Scientist: The target is a DUF1905 domain-containing protein from an Actinomycetes bacterium, possibly just one domain of it. The binder is a 79-residue minibinder.

Target: MDFSFSGEIWIFAGGGSWYFITLPHDLADEIQARSAGQTRGFGSIRVQAQIGTTTWSTSLFRDKKSASYILPLKKEVRLSQKLKAGQSVKVKFSLTEL

Starting binder: NFLPKSHTEEGVEEAVRRMRKPEDVVAVIRRLNPKEVELFARVLKELLGEADLARANMALVKYGIPKKKLRIYTRIVQQ

Computed backbone of the complex, before any changes:
């Protein structure tokens, strides 16, 4: 895995719950520079992510409010690693299209 | 207008394939009744990845989509 950071899990409440981790700004700037021209869907950047022993495919997307990228934590991963909002976790990831 | 006159699954799929940003999802859902939101959300889940579905959900909240529609959208895309 090319990149690593620690972040706090937070919830977006909007008809249900979405769980996210925000990238540190310096890492987000590096990702933006490396991913130019390689976005998909609504401008997301594909990654292979890992928390503990769990690896999964997902995407980063730009979050204007935080001026960074955010990483969604799907239910399967949260159950496998027993992740909860407010918890600080170490995340590893690699860009899958570079 | 991204929504076809016929709200068939085929027509909805074509509209979704033309979408380029989460605000396109907002524009469609704003015009739909709750039952139509259910069909649309199923097609979105089939055609979009989790990050794009989450980003659309955040846009739906930002642009004031009624809670009844938000609950339907979120329930279906997170199945």
């Amino acid at each position: 895995m090319d990149f690593s950071f620690s972040g706090e899990i937070w919830i977006f409440a909007g008809g249900g719950s979405w769980y996210f981790i925000t990238l540190p700004h310096d890492l987000a700037d590096e990702i933006q520079a490396r991913s130019a021209g390689q976005t998909r869907g609504f401008g997301s950047i594909r990654v292979q992510a890992q928390i503990g022993t769990t690896t999964w495919s997902t995407s980063l997307f730009r979050d204007k409010k935080s001026a960074s990228y955010i990483l969604p934590l799907k239910k399967e991963v949260r159950l496998s690693q027993k992740l909860k909002a407010g918890q600080s976790v170490k995340v590893k990831f690699s860009l899958t299209e570079l | 207008n991204f929504l076809p006159k016929s709200h068939t699954e085929e027509g909805v799929e074509e509209a979704v394939r033309r979408m380029r940003k989460p605000e396109d999802v907002v524009a469609v859902i704003r015009r739909l009744n709750p039952k139509e939101v259910e069909l649309f959300a199923r097609v979105l889940k089939e055609l979009l990845g989790e990050a794009d579905l989450a980003r659309a959900n955040m846009a739906l909240v930002k642009y004031g989509i009624p809670k009844k529609k938000l609950r339907i959208y979120t329930r279906i895309v997170q199945q």

Where does it sit?

Colleague: On a strand surface bearing target F20, F61 and P72, bordered by loops carrying target W18, F42 and several glycines. Binder helix 4 lies across it, with helix 5 beside target W18. All structures and outcomes here are computed, not measured.

Scientist: Each round edits the reference, the best binder so far. What do L48H and A51E do?

Colleague: Predicted binding is sharply reduced. Binder L48 rested on target F42, and A51 on target S59, F61 and P72. The variant has no reliable pose; polar groups may suit these largely hydrophobic spots poorly.

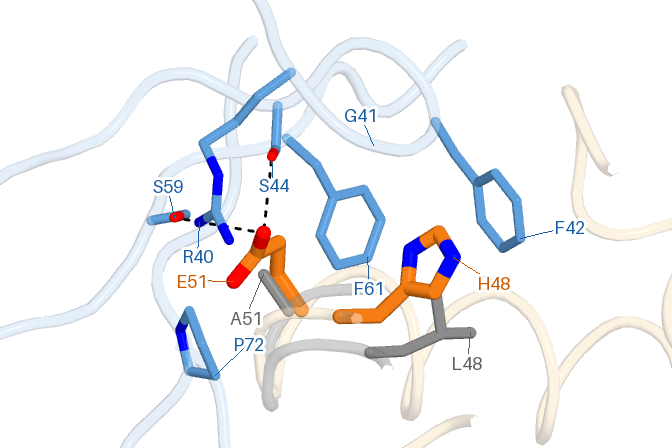
A51E and L48H near target F42, S59, F61 and P72, with old side chains gray, new ones orange and target residues blue. Only one of the repeated predictions is pictured each time, with dashes for its possible hydrogen bonds; the discussion ignores those that don't recur across predictions.

Scientist: And M19Q with V77Y?

Colleague: They rank far worse. Binder M19 grazed target F42, while V77 leaned on target W18. The model cannot place the variant confidently, so the cause stays unclear.

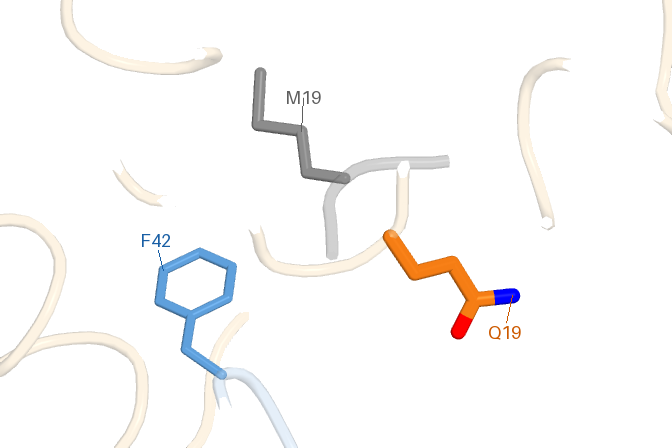
M19Q near target F42, with the variant laid onto the earlier pose.

Scientist: What about R55Q, in helix 4?

Colleague: It ranks better and becomes the reference. Glutamine keeps the packing on target F61 but gives up arginine's hydrogen bond to the target F42 backbone. The contacts don't explain the gain; perhaps a shorter, neutral polar side chain fits more easily.

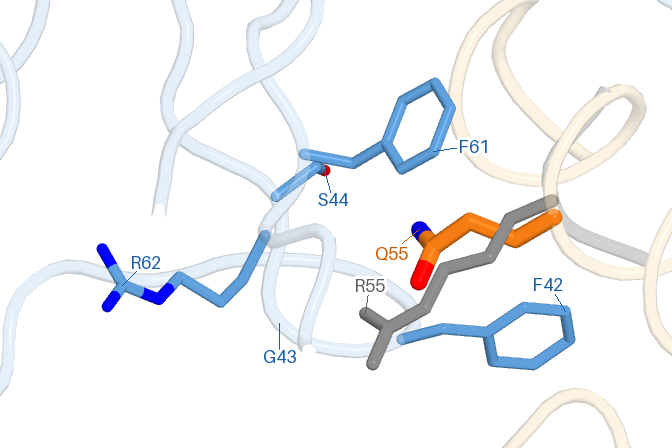
R55Q beside target F42 and F61.

Scientist: E50K and Q55L?

Colleague: Binding is much less likely, by the model, and no dependable pose emerges. Binder E50 touched target P72 and K74, hydrogen bonding to the latter's backbone, and Q55 touched target F61. Lysine might repel target K74, though either edit could be responsible.

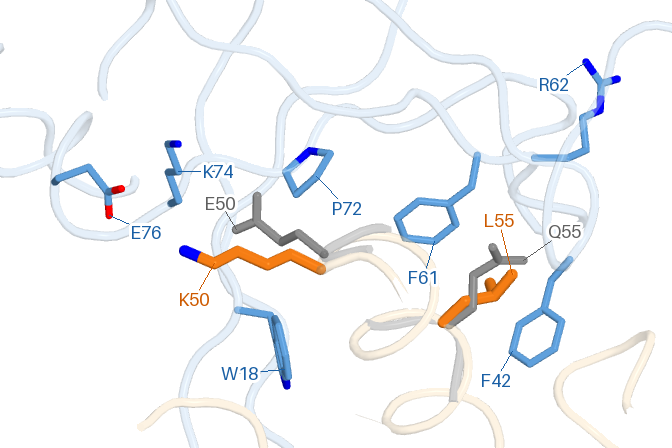
E50K and Q55L near target F61, P72 and K74.

Scientist: How do E50Y and T74N fare?

Colleague: Predicted binding is improved, and both carry forward. Tyrosine loses the backbone bond but keeps target P72 and K74 and reaches W18, plausibly a good partner for its ring. In helix 5, asparagine bonds to target W18 instead of the G14 backbone, while binder N57 and Q78 each lose a hydrogen bond. Neither edit can take sole credit.

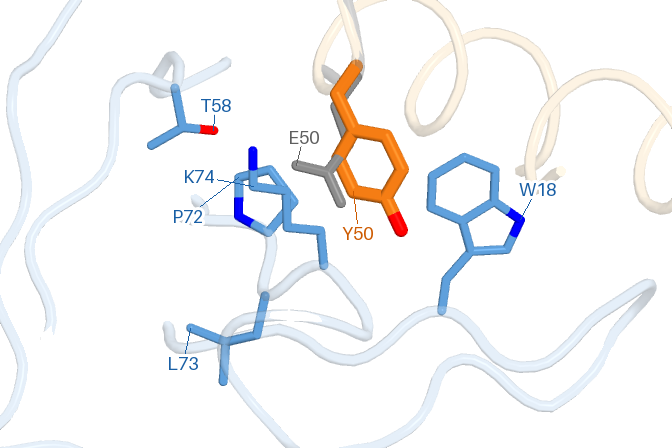
E50Y among target W18, P72 and K74.

Scientist: Then Y50F with A51Q?

Colleague: That pair ranks much worse. Phenylalanine keeps tyrosine's partners, and glutamine adds a hydrogen bond to target S59, but binder D52 loses its bond to target S44. Extra bulk at 51 may displace its neighbour.

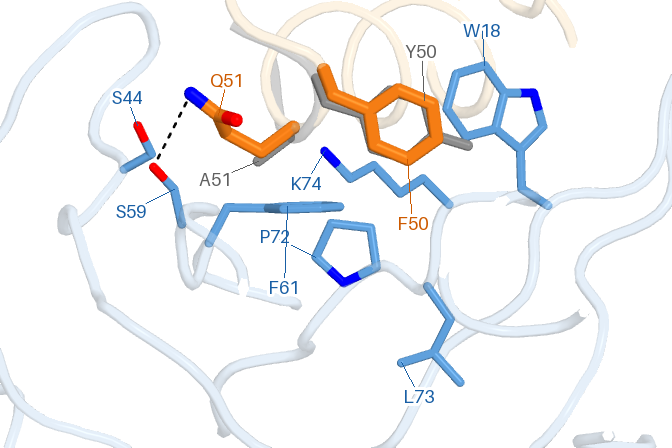
Y50F and A51Q near target W18, S59, P72 and K74.

Scientist: What happens with A51I and L53T?

Colleague: Predicted binding is greatly reduced. Isoleucine extends from target S59 to F61 and P72, while binder position 53 still only brushes target W18. The bond from binder D52 to target S44 goes again, consistent with crowding at 51.

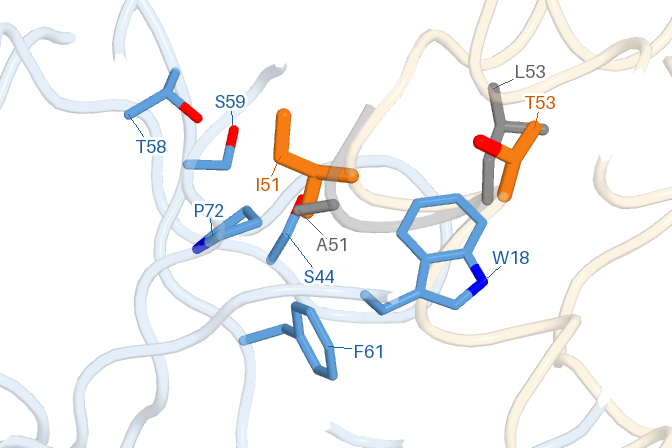
A51I and L53T near target W18, S59, F61 and P72.

Scientist: D52E and L70P?

Colleague: They rank far worse. Binder D52 touched target G41 and bonded to S44 and the F42 backbone; the longer glutamate only packs on F42. Proline drops a faint contact with target G14 and G15 and may distort helix 5, where binder N74 and V77 lose their hold on target W18.

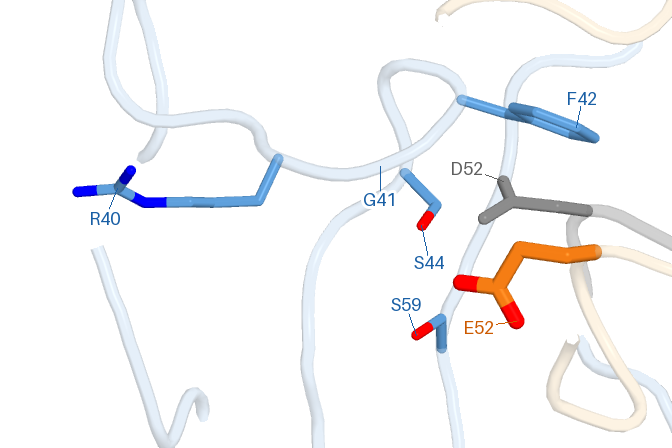
D52E beside target G41, F42 and S44.

Scientist: What about K21S with N74V?

Colleague: Predicted binding is essentially unchanged, so the reference stays. Binder loop position 21 skims target F42 either way. Valine keeps the packing on target G15 and G16 and loses the bond to W18, but binder N57 bonds there instead, possibly compensating.

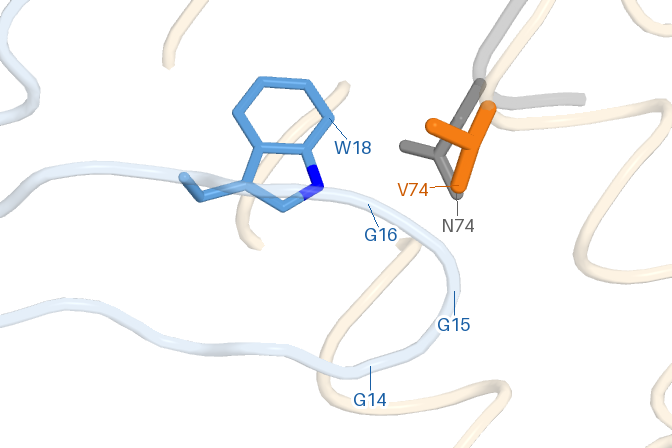
N74V beside target G15, G16 and W18.

Scientist: And L53F with A54S?

Colleague: The model finds this variant far less likely to bind and gives no trustworthy pose. Binder L53 hardly met target W18, but A54 nestled among target W18, F20 and F61. A hydroxyl may be unwelcome among those rings, though the phenylalanine could also matter.

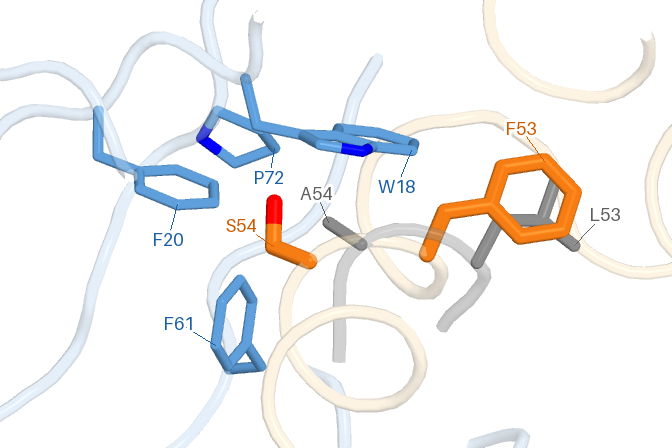
A54S and L53F near target W18, F20 and F61, with the variant laid onto the earlier pose.

Scientist: Suppose L53F comes with D52Q?

Colleague: The result ranks far worse. Phenylalanine now packs on target W18, but glutamine retains only packing on target F42, without either of aspartate's hydrogen bonds. New bonds to the F42 backbone from binder R20 and Q55 apparently don't make up for that.

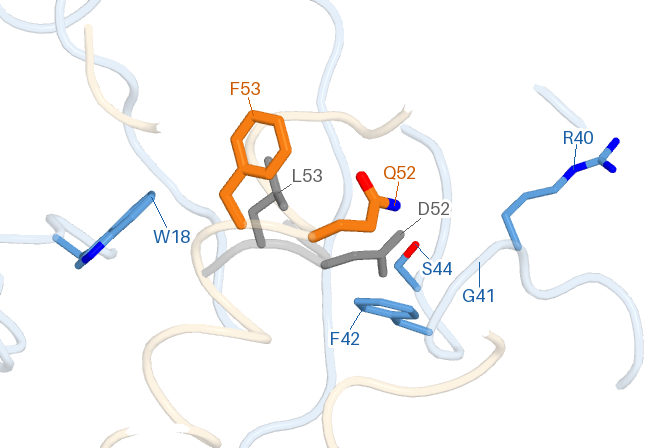
D52Q and L53F near target W18, F42 and S44.

Scientist: D52L and A54Q?

Colleague: Predicted binding is heavily reduced. The binder adopts a different pose, with neither position in stable contact with the target. Leucine cannot make aspartate's side-chain hydrogen bonds, and glutamine may overfill alanine's space.

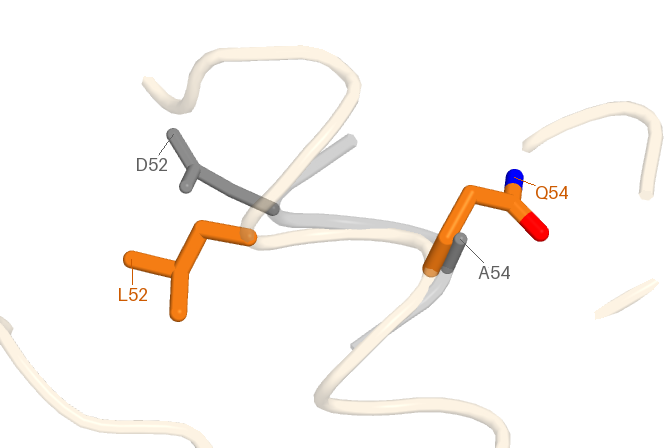
D52L and A54Q, with the old binder laid onto the new pose and no target residue close enough to draw.

Scientist: What does M58A do alone?

Colleague: It ranks much worse. From helix 4, methionine spanned target F12, F20 and F61; alanine reaches only F12. That probably leaves a hydrophobic gap, which new hydrogen bonds from helix 5 don't offset.

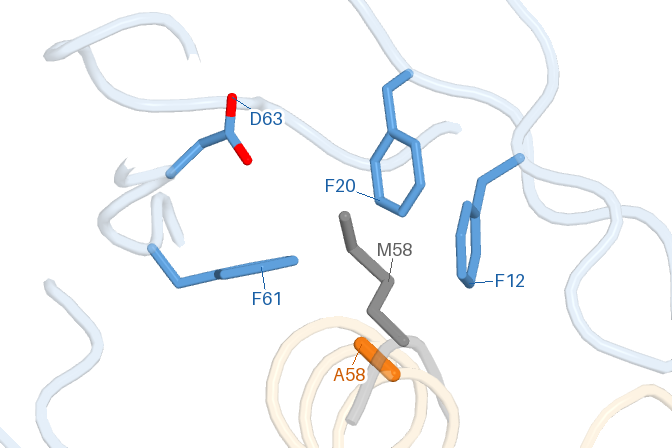
M58A facing target F12, F20 and F61.

Scientist: How about K21S with E46K?

Colleague: This variant is more likely to bind, by the model, and becomes the reference. Serine still just grazes target F42, and position 46, in helix 3, has no lasting target contact before or after. Binder M58 gains target I70, and Q78 bonds to the target G16 backbone, so any benefit looks indirect.

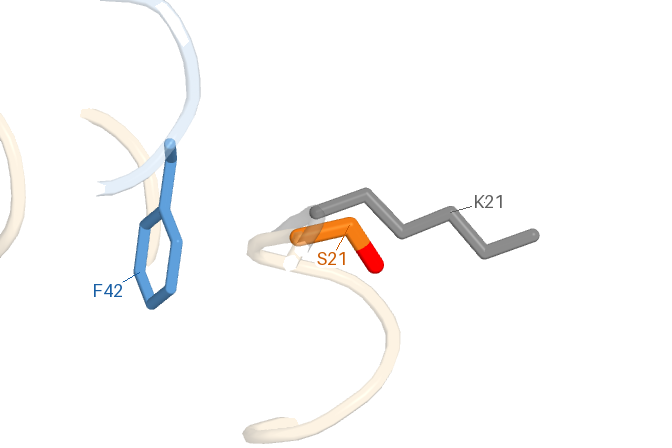
K21S near target F42.

Scientist: A54F and Q78N?

Colleague: Together they rank far worse. Phenylalanine adds target F12 to alanine's partners, but binder M58 loses target F20 and I70, suggesting competition for space. The shorter asparagine, in helix 5, keeps its bond to the target S17 backbone but not G16.

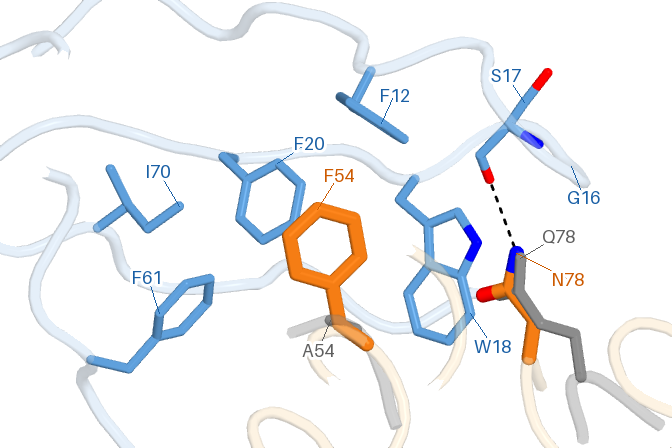
A54F and Q78N near target F12, G16, S17, W18 and F20.

Scientist: And A54F with V61I?

Colleague: Predicted binding is strongly reduced. Isoleucine keeps valine's contacts with target F12 and G14. Phenylalanine again reaches F12, while binder M58 loses target F20, F61 and I70. The repeat points toward the ring displacing methionine.

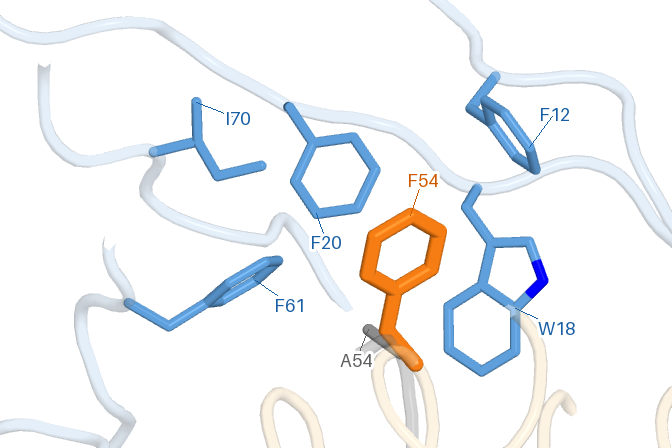
A54F among target F12, W18, F20 and F61.

Scientist: What about A54Q by itself?

Colleague: It ranks far worse. Glutamine touches the same target W18, F20 and F61 as alanine, and binder Q78 loses its bond to target G16. A larger, polar group seems ill suited to this aromatic hollow.

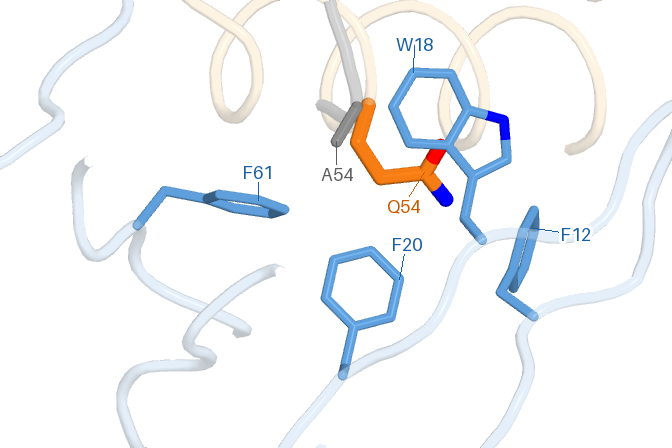
A54Q among target W18, F20 and F61.

Scientist: D52W?

Colleague: Predicted binding is reduced. Tryptophan keeps none of aspartate's contacts, and binder V25 and L48 also let go of target F42. Aspartate may hold that loop in place for its neighbours.

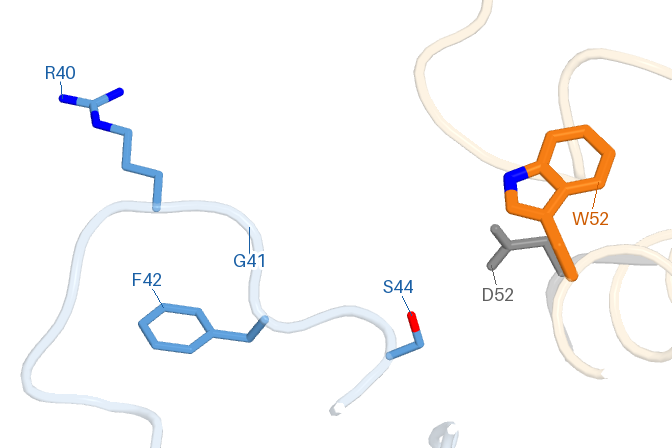
D52W near target G41, F42 and S44.

Scientist: And Q55I?

Colleague: It ranks worse, so glutamine stays. Isoleucine still touches target F61, but binder A54 and M58 no longer do. Its branched side chain may disturb the packing around that ring.

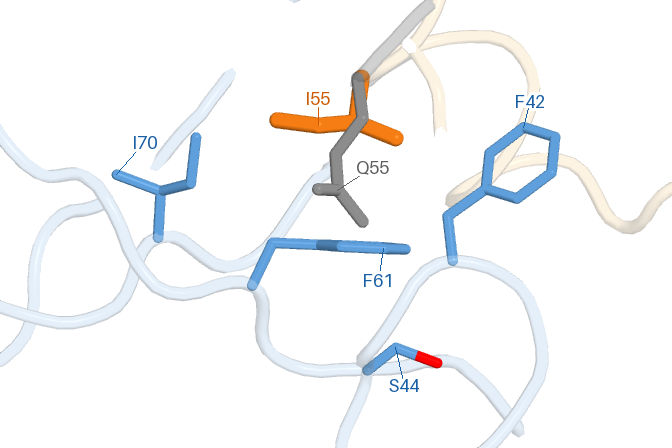
Q55I beside target F61.

Scientist: Which design comes out best?

Colleague: The one carrying K21S, E46K, E50Y, R55Q and T74N. It ranks far better than the start, with a confidently predicted interface.

Final binder: NFLPKSHTEEGVEEAVRRMRSPEDVVAVIRRLNPKEVELFARVLKKLLGYADLAQANMALVKYGIPKKKLRIYNRIVQQ

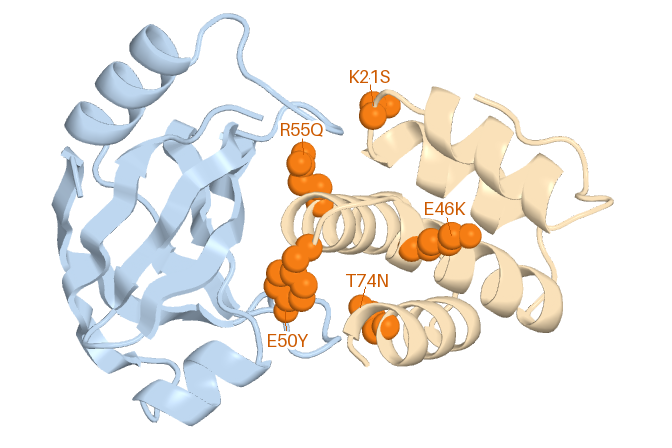
The final complex, target pale blue and binder pale orange, with side chains that differ from the start as orange spheres.

Scientist: So what does this target want from a binder?

Colleague: The predictions favor a close fit along binder helix 4: a small alanine at 54 against target W18, F20 and F61, a long hydrophobic methionine at 58 filling the space beside it, and aspartate at 52 bonding to the target F42 backbone and S44. Glutamine is preferred at 55. Alanine at 51 and tyrosine at 50 also look favorable, though the evidence comes only from paired edits.

Around that core, binder P22, V25 and L48 cover target F42, while N74, V77 and Q78 meet the target W18 loop, with some apparent latitude at 74. The predictions argue against enlarging 51 or 54, shrinking 58, replacing aspartate 52, or putting a branched hydrophobic residue at 55. A new contact seems to be worth little when it costs the neighbours theirs.